Client: A lone tryptophan marks this helical site on RNA polymerase sigma-70 factor from Prevotella.

The target sequence is: MPQLDKSILLGLRNGKLKHFEMVFRHYNRWIYNFVFDLLKDAAAAQDITQDVFIQVWNHRENIDSDANFEGYLFTIARNMVYHAVQQEVKRQLYAQQVQYQGHGQDVEYNEADKLLMEEYIMNLSKQLPDMRRQILMLYWKSGLNYREIAECLNISESTVATQIQRSLKFIRSKID

My starting minibinder is: MKEKFRKILKKIIKELDNFLDSFNKITKGKKKLRGKFFFLMFILFKLLRTLVRLFGDDSFKKKTDKLYKKFFKR

Structure prediction before any mutation:
């Protein structure tokens, strides 16, 4: 993926809407494809793609034009995919609980539900090959980015990306 | 109350579709939304998607996705 000229990123940082448009038009398809490959849901991928660039706009003053902007975009997109998967897991767990007749009361989100969801994801991760599980745990629990995981495990960033994509696809397939 | 919001959503989608048709007719399909108008439409579509998620159904979701592609076809 070719990087945008630094001057365009500086314009975005300074709040120039023309440069926001240029950034969106340059990267949106790549972000969409990344999200779609993980979620296999076109509507969700379009929505998350839009949210990525809304977050970029909202935090535009913090853009470091000398840093890896593609990595920044993927970090935002990756976090949004993770959140979407986490919300779907929660929805499936509540559906199992309310499948019982007459159990239609409103259920509010709390710390106990978060812990149950994390346990469900952890149990699913045990079905992954050891290396893929290790990469997913570093990504999810430790918050490391692709480069940091690659350095930690002495493997390529592309291998890390592939393994995370496969892990998220696997987890999503068990939710559906 | 849900029917009231569905009527509002239907009107919003219709007006956006009409706007796009007029824009493409005037520009002969050769110009894209630029700068400020691009940004306004971008934010408007985020709001529309949120409202469709809360108050719409699969029909509204499909119409919104189709319209999004027409506005931001890249």
């Amino acid at each position: 993926m070719p990087q945008l000229d630094k001057s365009i990123l500086l314009g975005l940082r300074n709040g120039k809407l023309k440069h926001f448009e240029m950034v969106f038009r340059h990267y949106n398809r790549w972000i969409y494809n990344f999200v779609f490959d993980l979620l296999k849901d076109a509507a969700a991928a379009q929505d998350i793609t839009q949210d990525v660039f809304i977050q970029v706009w909202n935090h535009r003053e913090n853009i470091d034009s000398d840093a890896n902007f593609e990595g920044y975009l993927f970090t935002i997109a990756r976090n949004m995919v993770y959140h979407a998967v986490q919300q779907e897991v929660k929805r499936q767990l509540y559906a199992q609980q309310v499948q019982y007749q007459g159990h239609g009361q409103d259920v509010e989100y709390n710390e106990a539900d978060k812990l149950l969801m994390e346990e469900y994801i952890m149990n699913l991760s045990k079905q992954l090959p050891d290396m893929r599980r290790q990469i997913l745990m570093l990504y999810w629990k430790s918050g490391l980015n692709y480069r940091e995981i690659a350095e930690c495990l002495n493997i390529s960033e592309s291998t890390v990306a592939t393994q995370i994509q496969r892990s998220l696809k696997f987890i999503r397939s068990k939710i559906d | 109350m849900k029917e009231k919001f569905r009527k509002i959503l239907k009107k919003i989608i219709k007006e956006l579709d009409n706007f796009l048709d007029s824009f493409n007719k005037i520009t002969k399909g050769k110009k894209k939304l630029r700068g400020k108008f691009f940004f306004l439409m971008f934010i408007l579509f985020k709001l529309l998607r949120t409202l469709v998620r809360l108050f719409g159904d699969d029909s509204f979701k499909k119409k919104t996705d189709k319209l999004y592609k027409k506005f931001f076809k890249r």

Consultant: Every structure and outcome here is a computed view of the interface, with nothing measured in a lab.

Client: Binder D65, in helix 3, rests against target A43. What happens to binding with D to G at position 65?

Consultant: It is predicted to improve. The glycine backbone hydrogen-bonds to target Q46, perhaps because losing the side chain allows a closer approach. This mutant becomes the template, the design we build on and compare against.

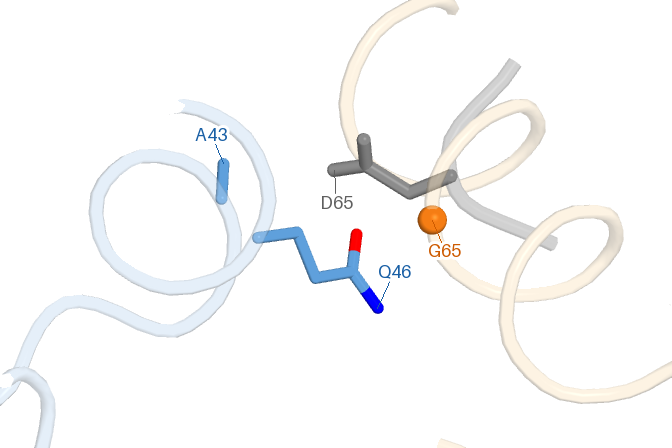
D to G at position 65 beside target A43 and Q46, with the old residue gray, the new orange and the target's blue. Here and below, any dashes link polar atoms that lie close in one sampled model; some don't hold up in repeat predictions, and the text doesn't count them.

Client: Binder F45, in helix 2, only grazes target Q50. How would you characterise F to L at position 45?

Consultant: Favourable in the prediction, so it joins the template. Leucine also just grazes Q50, but binder K46 and F72 now meet that residue, suggesting an indirect benefit.

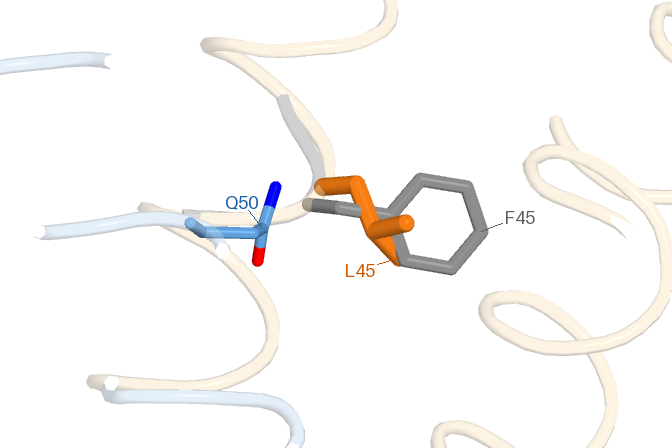
F to L at position 45, with target Q50.

Client: Binder Y68, in helix 3, lies against target Q46 and Q50. Does Y to I at position 68 hurt or help?

Consultant: Neither, as modelled, so the template stays. Isoleucine keeps only Q46. Binder F42 gains target F53 but loses its backbone hydrogen bond to Q50, so the changes may cancel.

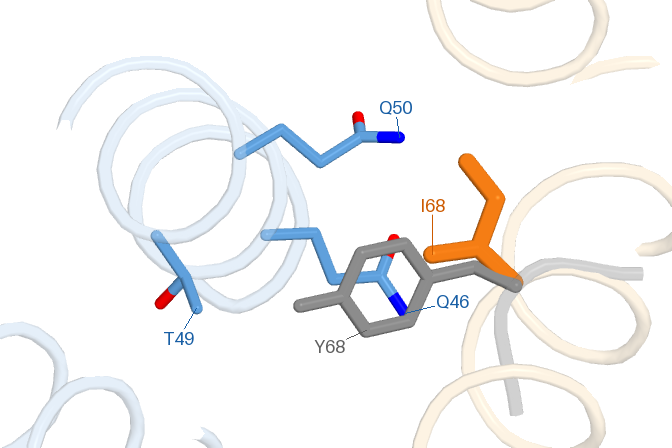
Y to I at position 68, with target Q46, T49 and Q50.

Client: Binder K46, in helix 2, touches target Q50 and I54 and salt-bridges D51. Which binds more strongly, the template or K to N at position 46?

Consultant: The template, by a wide predicted margin. The mutant cannot be placed reliably on the target, plausibly because short, neutral asparagine cannot replace the salt bridge.

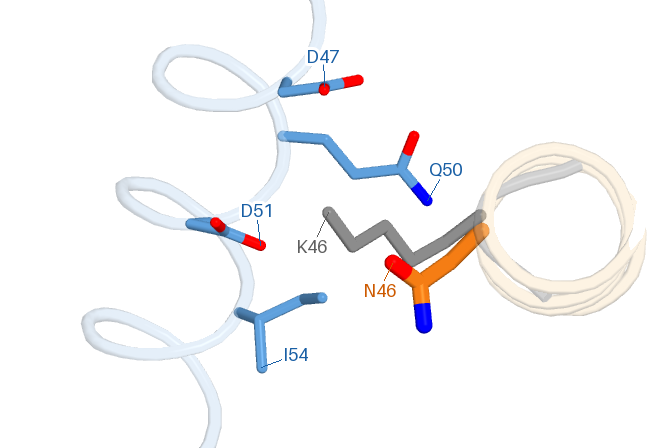
K to N at position 46, with target D47, Q50, D51 and I54.

Client: Back to binder Y68, against target Q46 and Q50. Y to T at position 68 would impair recognition. True?

Consultant: Not true; predicted recognition improves, and the template takes this mutation. Threonine keeps Q46, while binder F42 reaches target F53 and binder F71 meets target F24. Unlike isoleucine, it adds that F24 contact and preserves F42's backbone hydrogen bond, which may explain the difference.

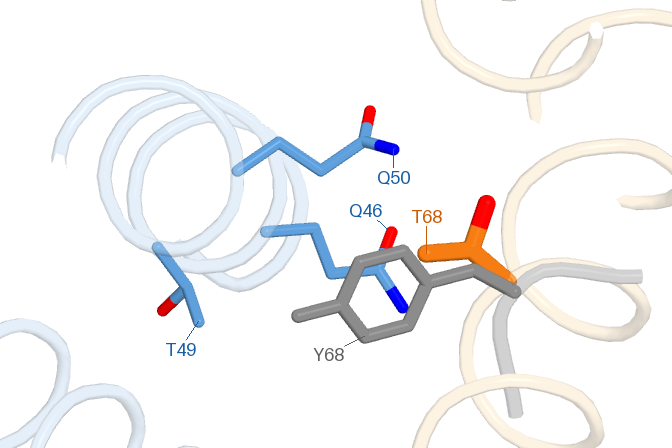
Y to T at position 68, with target Q46, T49 and Q50.

Client: Binder R34, in helix 2, salt-bridges target E21 but sits near the like charge of target R25. Is R to K at position 34 better or worse?

Consultant: Worse, by the prediction. Lysine touches E21 without the salt bridge, and the binder's contacts from F42 to target F53 and F71 to target F24 disappear. Positive charge alone seems insufficient.

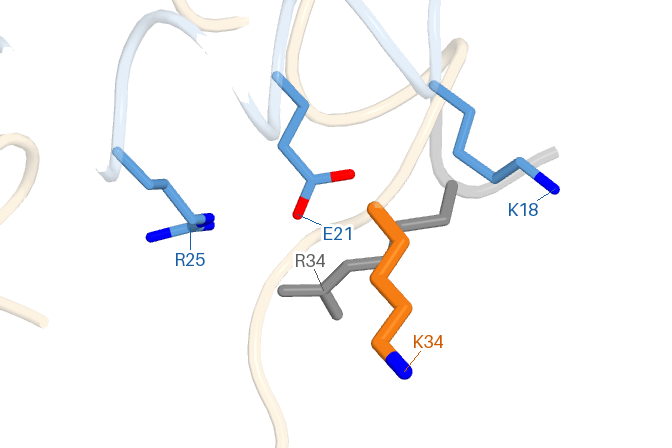
R to K at position 34, with target K18, E21 and R25.

Client: What happens if that arginine bridging target E21 goes from R to L at position 34?

Consultant: Predicted binding gets much weaker. Leucine hardly reaches E21, probably lacking both the length and the charge. Arginine stays.

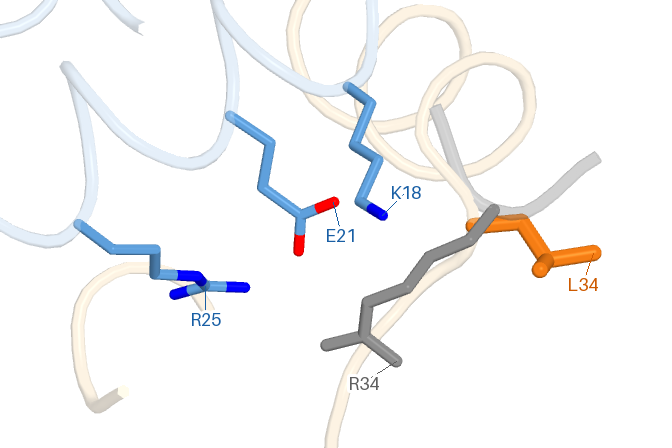
R to L at position 34, with target K18, E21 and R25.

Client: Binder F39, in helix 2, nestles against target L17, F20 and that tryptophan, W57. What is the effect of F to Y at position 39?

Consultant: Neutral: computed binding is about level, so phenylalanine stays. Tyrosine meets the same residues, its hydroxyl apparently adding little.

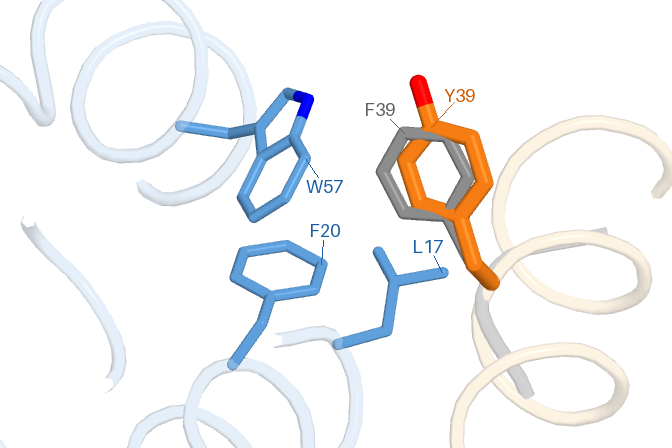
F to Y at position 39, with target L17, F20 and W57.

Client: Binder R49, in helix 2, hydrogen-bonds to target Q46 and the A43 backbone, and salt-bridges D47. Does R to N at position 49 help or hurt?

Consultant: It hurts predicted binding. Asparagine trades those links for a hydrogen bond to target Q50, and binder F42 loses its own bond there. Arginine's reach and charge likely suit this polar patch better.

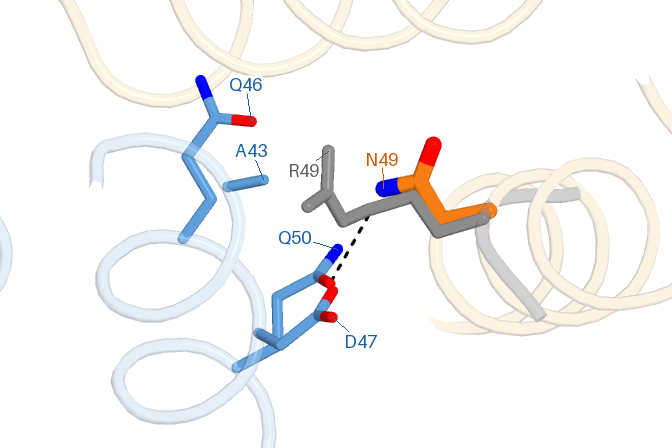
R to N at position 49, with target A43, Q46, D47 and Q50.

Client: Binder F38, in helix 2, presses on target F20, E21 and F24. How does F to K at position 38 rank against the template?

Consultant: The template is expected to bind far more strongly. No dependable bound arrangement emerges, probably because a charged side chain suits that aromatic surface poorly.

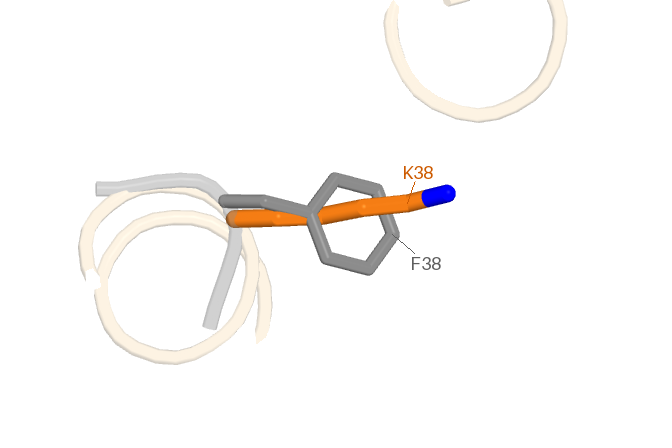
F to K at position 38, with the old binder laid onto the new pose.

Client: Binder R74, in the terminal loop, makes a backbone hydrogen bond to target R25. Would R to E at position 74 impair recognition?

Consultant: No, modelled recognition holds steady, and the template is unchanged. The bond persists, presumably because it does not need the side chain.

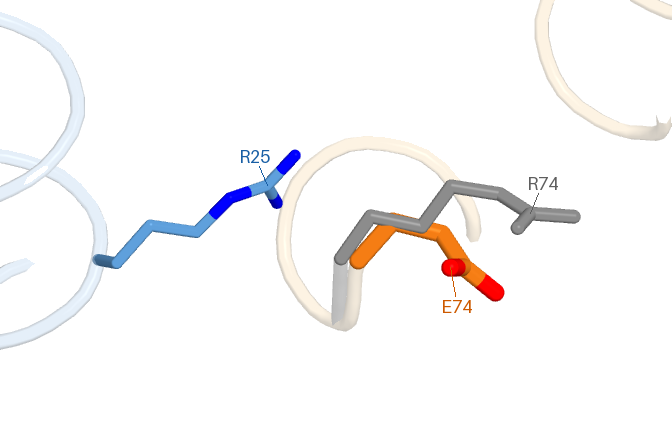
R to E at position 74, with target R25.

Client: Binder K46 still touches target Q50 and I54 and pairs with D51. Does K to R at position 46 leave binding better or worse?

Consultant: Neither; predicted binding looks about equal, so lysine stays. Arginine bridges both target D47 and D51 but gives up I54, possibly an even trade.

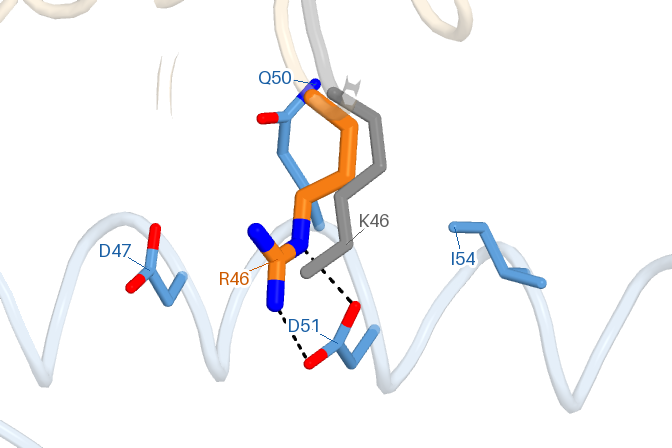
K to R at position 46, with target D47, Q50, D51 and I54.

Client: Binder F72, in helix 3, contacts target F24, Q46, T49 and Q50, with a backbone hydrogen bond to N28. What happens with F to L at position 72?

Consultant: Computed binding weakens sharply, and the binder's placement becomes uncertain. Leucine is hydrophobic but may be too small to cover the ring's footprint.

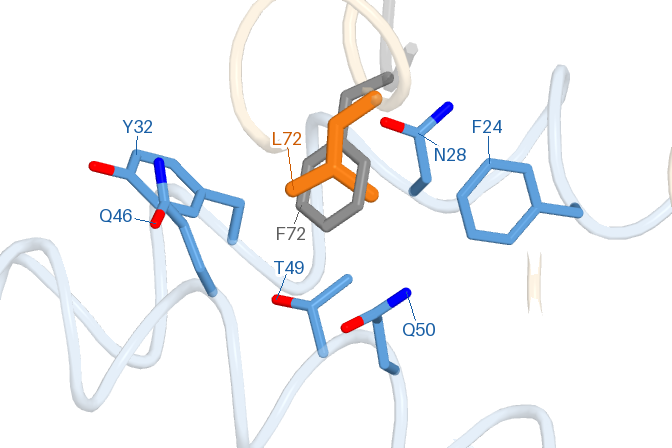
F to L at position 72, with target F24, N28, Y32, Q46, T49 and Q50.

Client: Binder G35, in helix 2, just brushes target L17 and K18. How would you characterise G to Y at position 35?

Consultant: Strongly unfavourable in the prediction. Tyrosine contacts target L17, K18 and E21, but binder R34 loses its packing against E21, and binder K36 leaves L17. The ring probably crowds its neighbours.

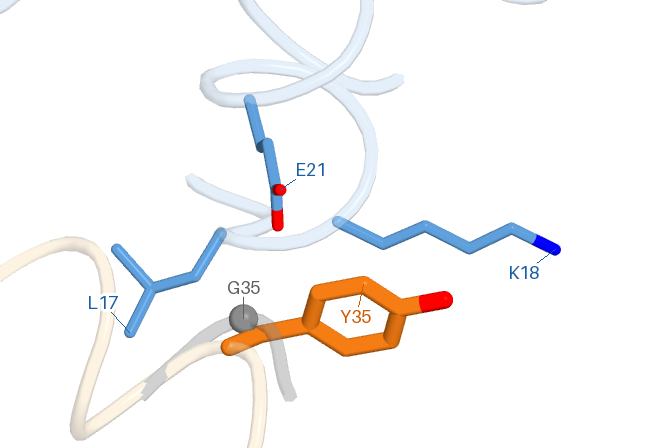
G to Y at position 35, with target L17, K18 and E21.

Client: Returning to binder F39, on target L17, F20 and W57, does F to W at position 39 hurt or help?

Consultant: Neither, as computed, and the template stands. Tryptophan keeps those partners, though binder K36 loses L17. This patch seems to accept various aromatic rings.

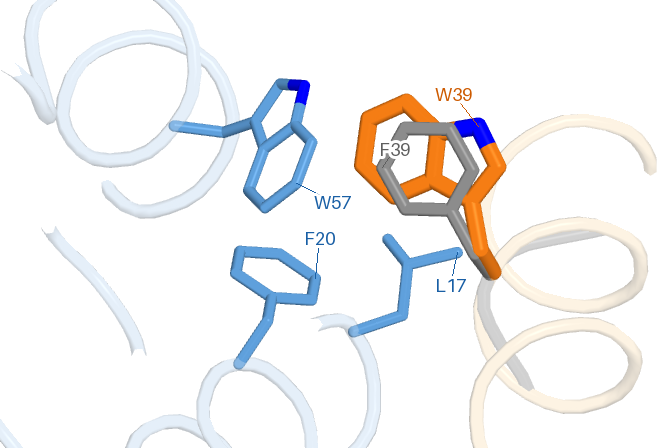
F to W at position 39, with target L17, F20 and W57.

Client: With T68 now in the template, and binder K46 on target Q50, D51 and I54, how does K to N at position 46 rank?

Consultant: The template's predicted binding is far stronger. Asparagine hydrogen-bonds to Q50 and touches I54, but the D51 bridge goes and binder R49 rearranges. Since arginine is tolerated here, positive charge probably matters.

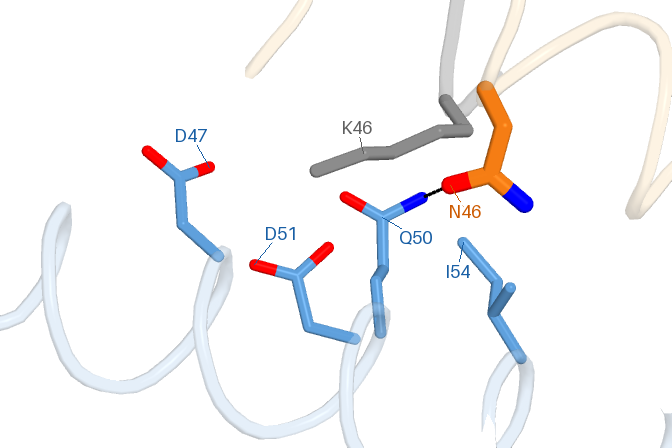
K to N at position 46, with target D47, Q50, D51 and I54.

Client: Binder F72 spans target F24, Q46, T49 and Q50 and bonds to N28. F to H at position 72 would impair recognition. True?

Consultant: True, and severely so in the prediction. Histidine keeps F24 and T49 but loses both glutamines, and its backbone bond shifts to target R25. Like leucine, it may not fill the space phenylalanine does.

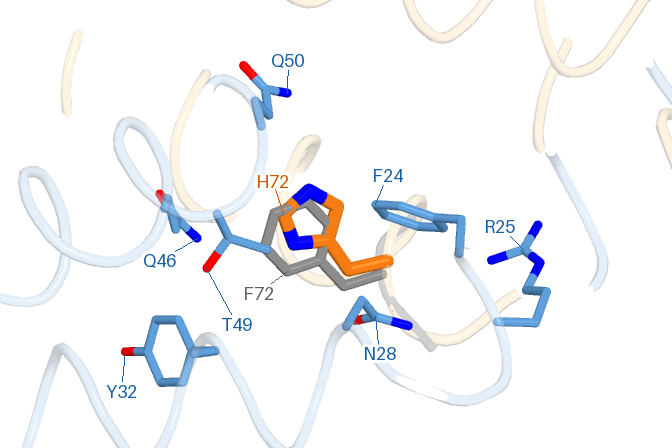
F to H at position 72, with target F24, R25, N28, Q46, T49 and Q50.

Client: Binder R53, in helix 2, scarcely meets target D47 in the template. Is R to N at position 53 better or worse?

Consultant: About equal in modelled binding, so arginine stays. Asparagine hydrogen-bonds to D47 without evident benefit, suggesting a peripheral position.

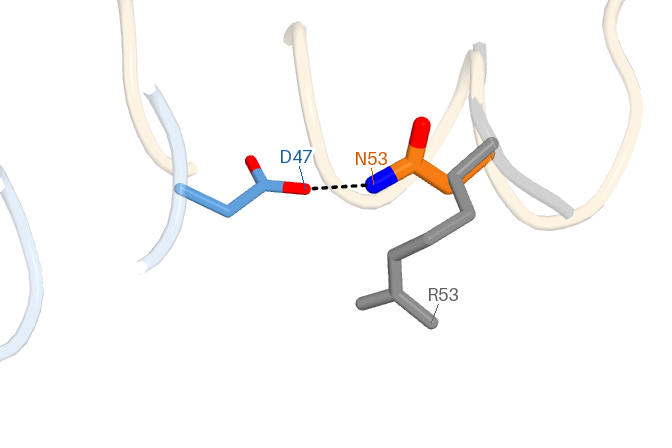
R to N at position 53, with target D47.

Client: Which design comes out best overall?

Consultant: The one combining D to G at position 65, F to L at position 45 and Y to T at position 68. It is predicted to bind far better than the start, with a confidently modelled interface.

Its sequence is: MKEKFRKILKKIIKELDNFLDSFNKITKGKKKLRGKFFFLMFILLKLLRTLVRLFGDDSFKKKTGKLTKKFFKR

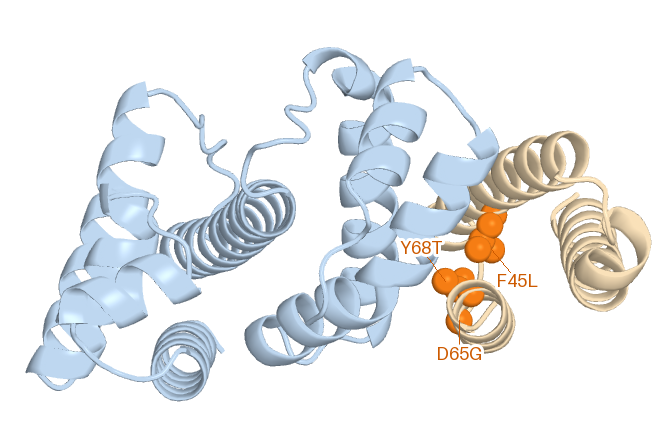
The final complex, with the target pale blue, the binder pale orange and side chains that differ from the start as orange spheres.

Client: What does this target want from a binder?

Consultant: The predictions favour an aromatic core flanked by positive charges. Binder F38 and F72 cover the surface around target F24, while position 39 accepts F, Y or W beside target W57. Binder F42 sits centrally, though no mutant tests it. Around them, the preference is for arginine at 34 facing target E21, lysine or arginine at 46 facing target D51, and arginine at 49 facing target Q46 and D47.

They also favour glycine at binder positions 35 and 65, leucine at 45 and threonine at 68, while 53 and 74 tolerate the changes tried. They argue against a bulky ring at 35, lysine at 38, smaller replacements at 72, and short neutral residues at 34, 46 or 49.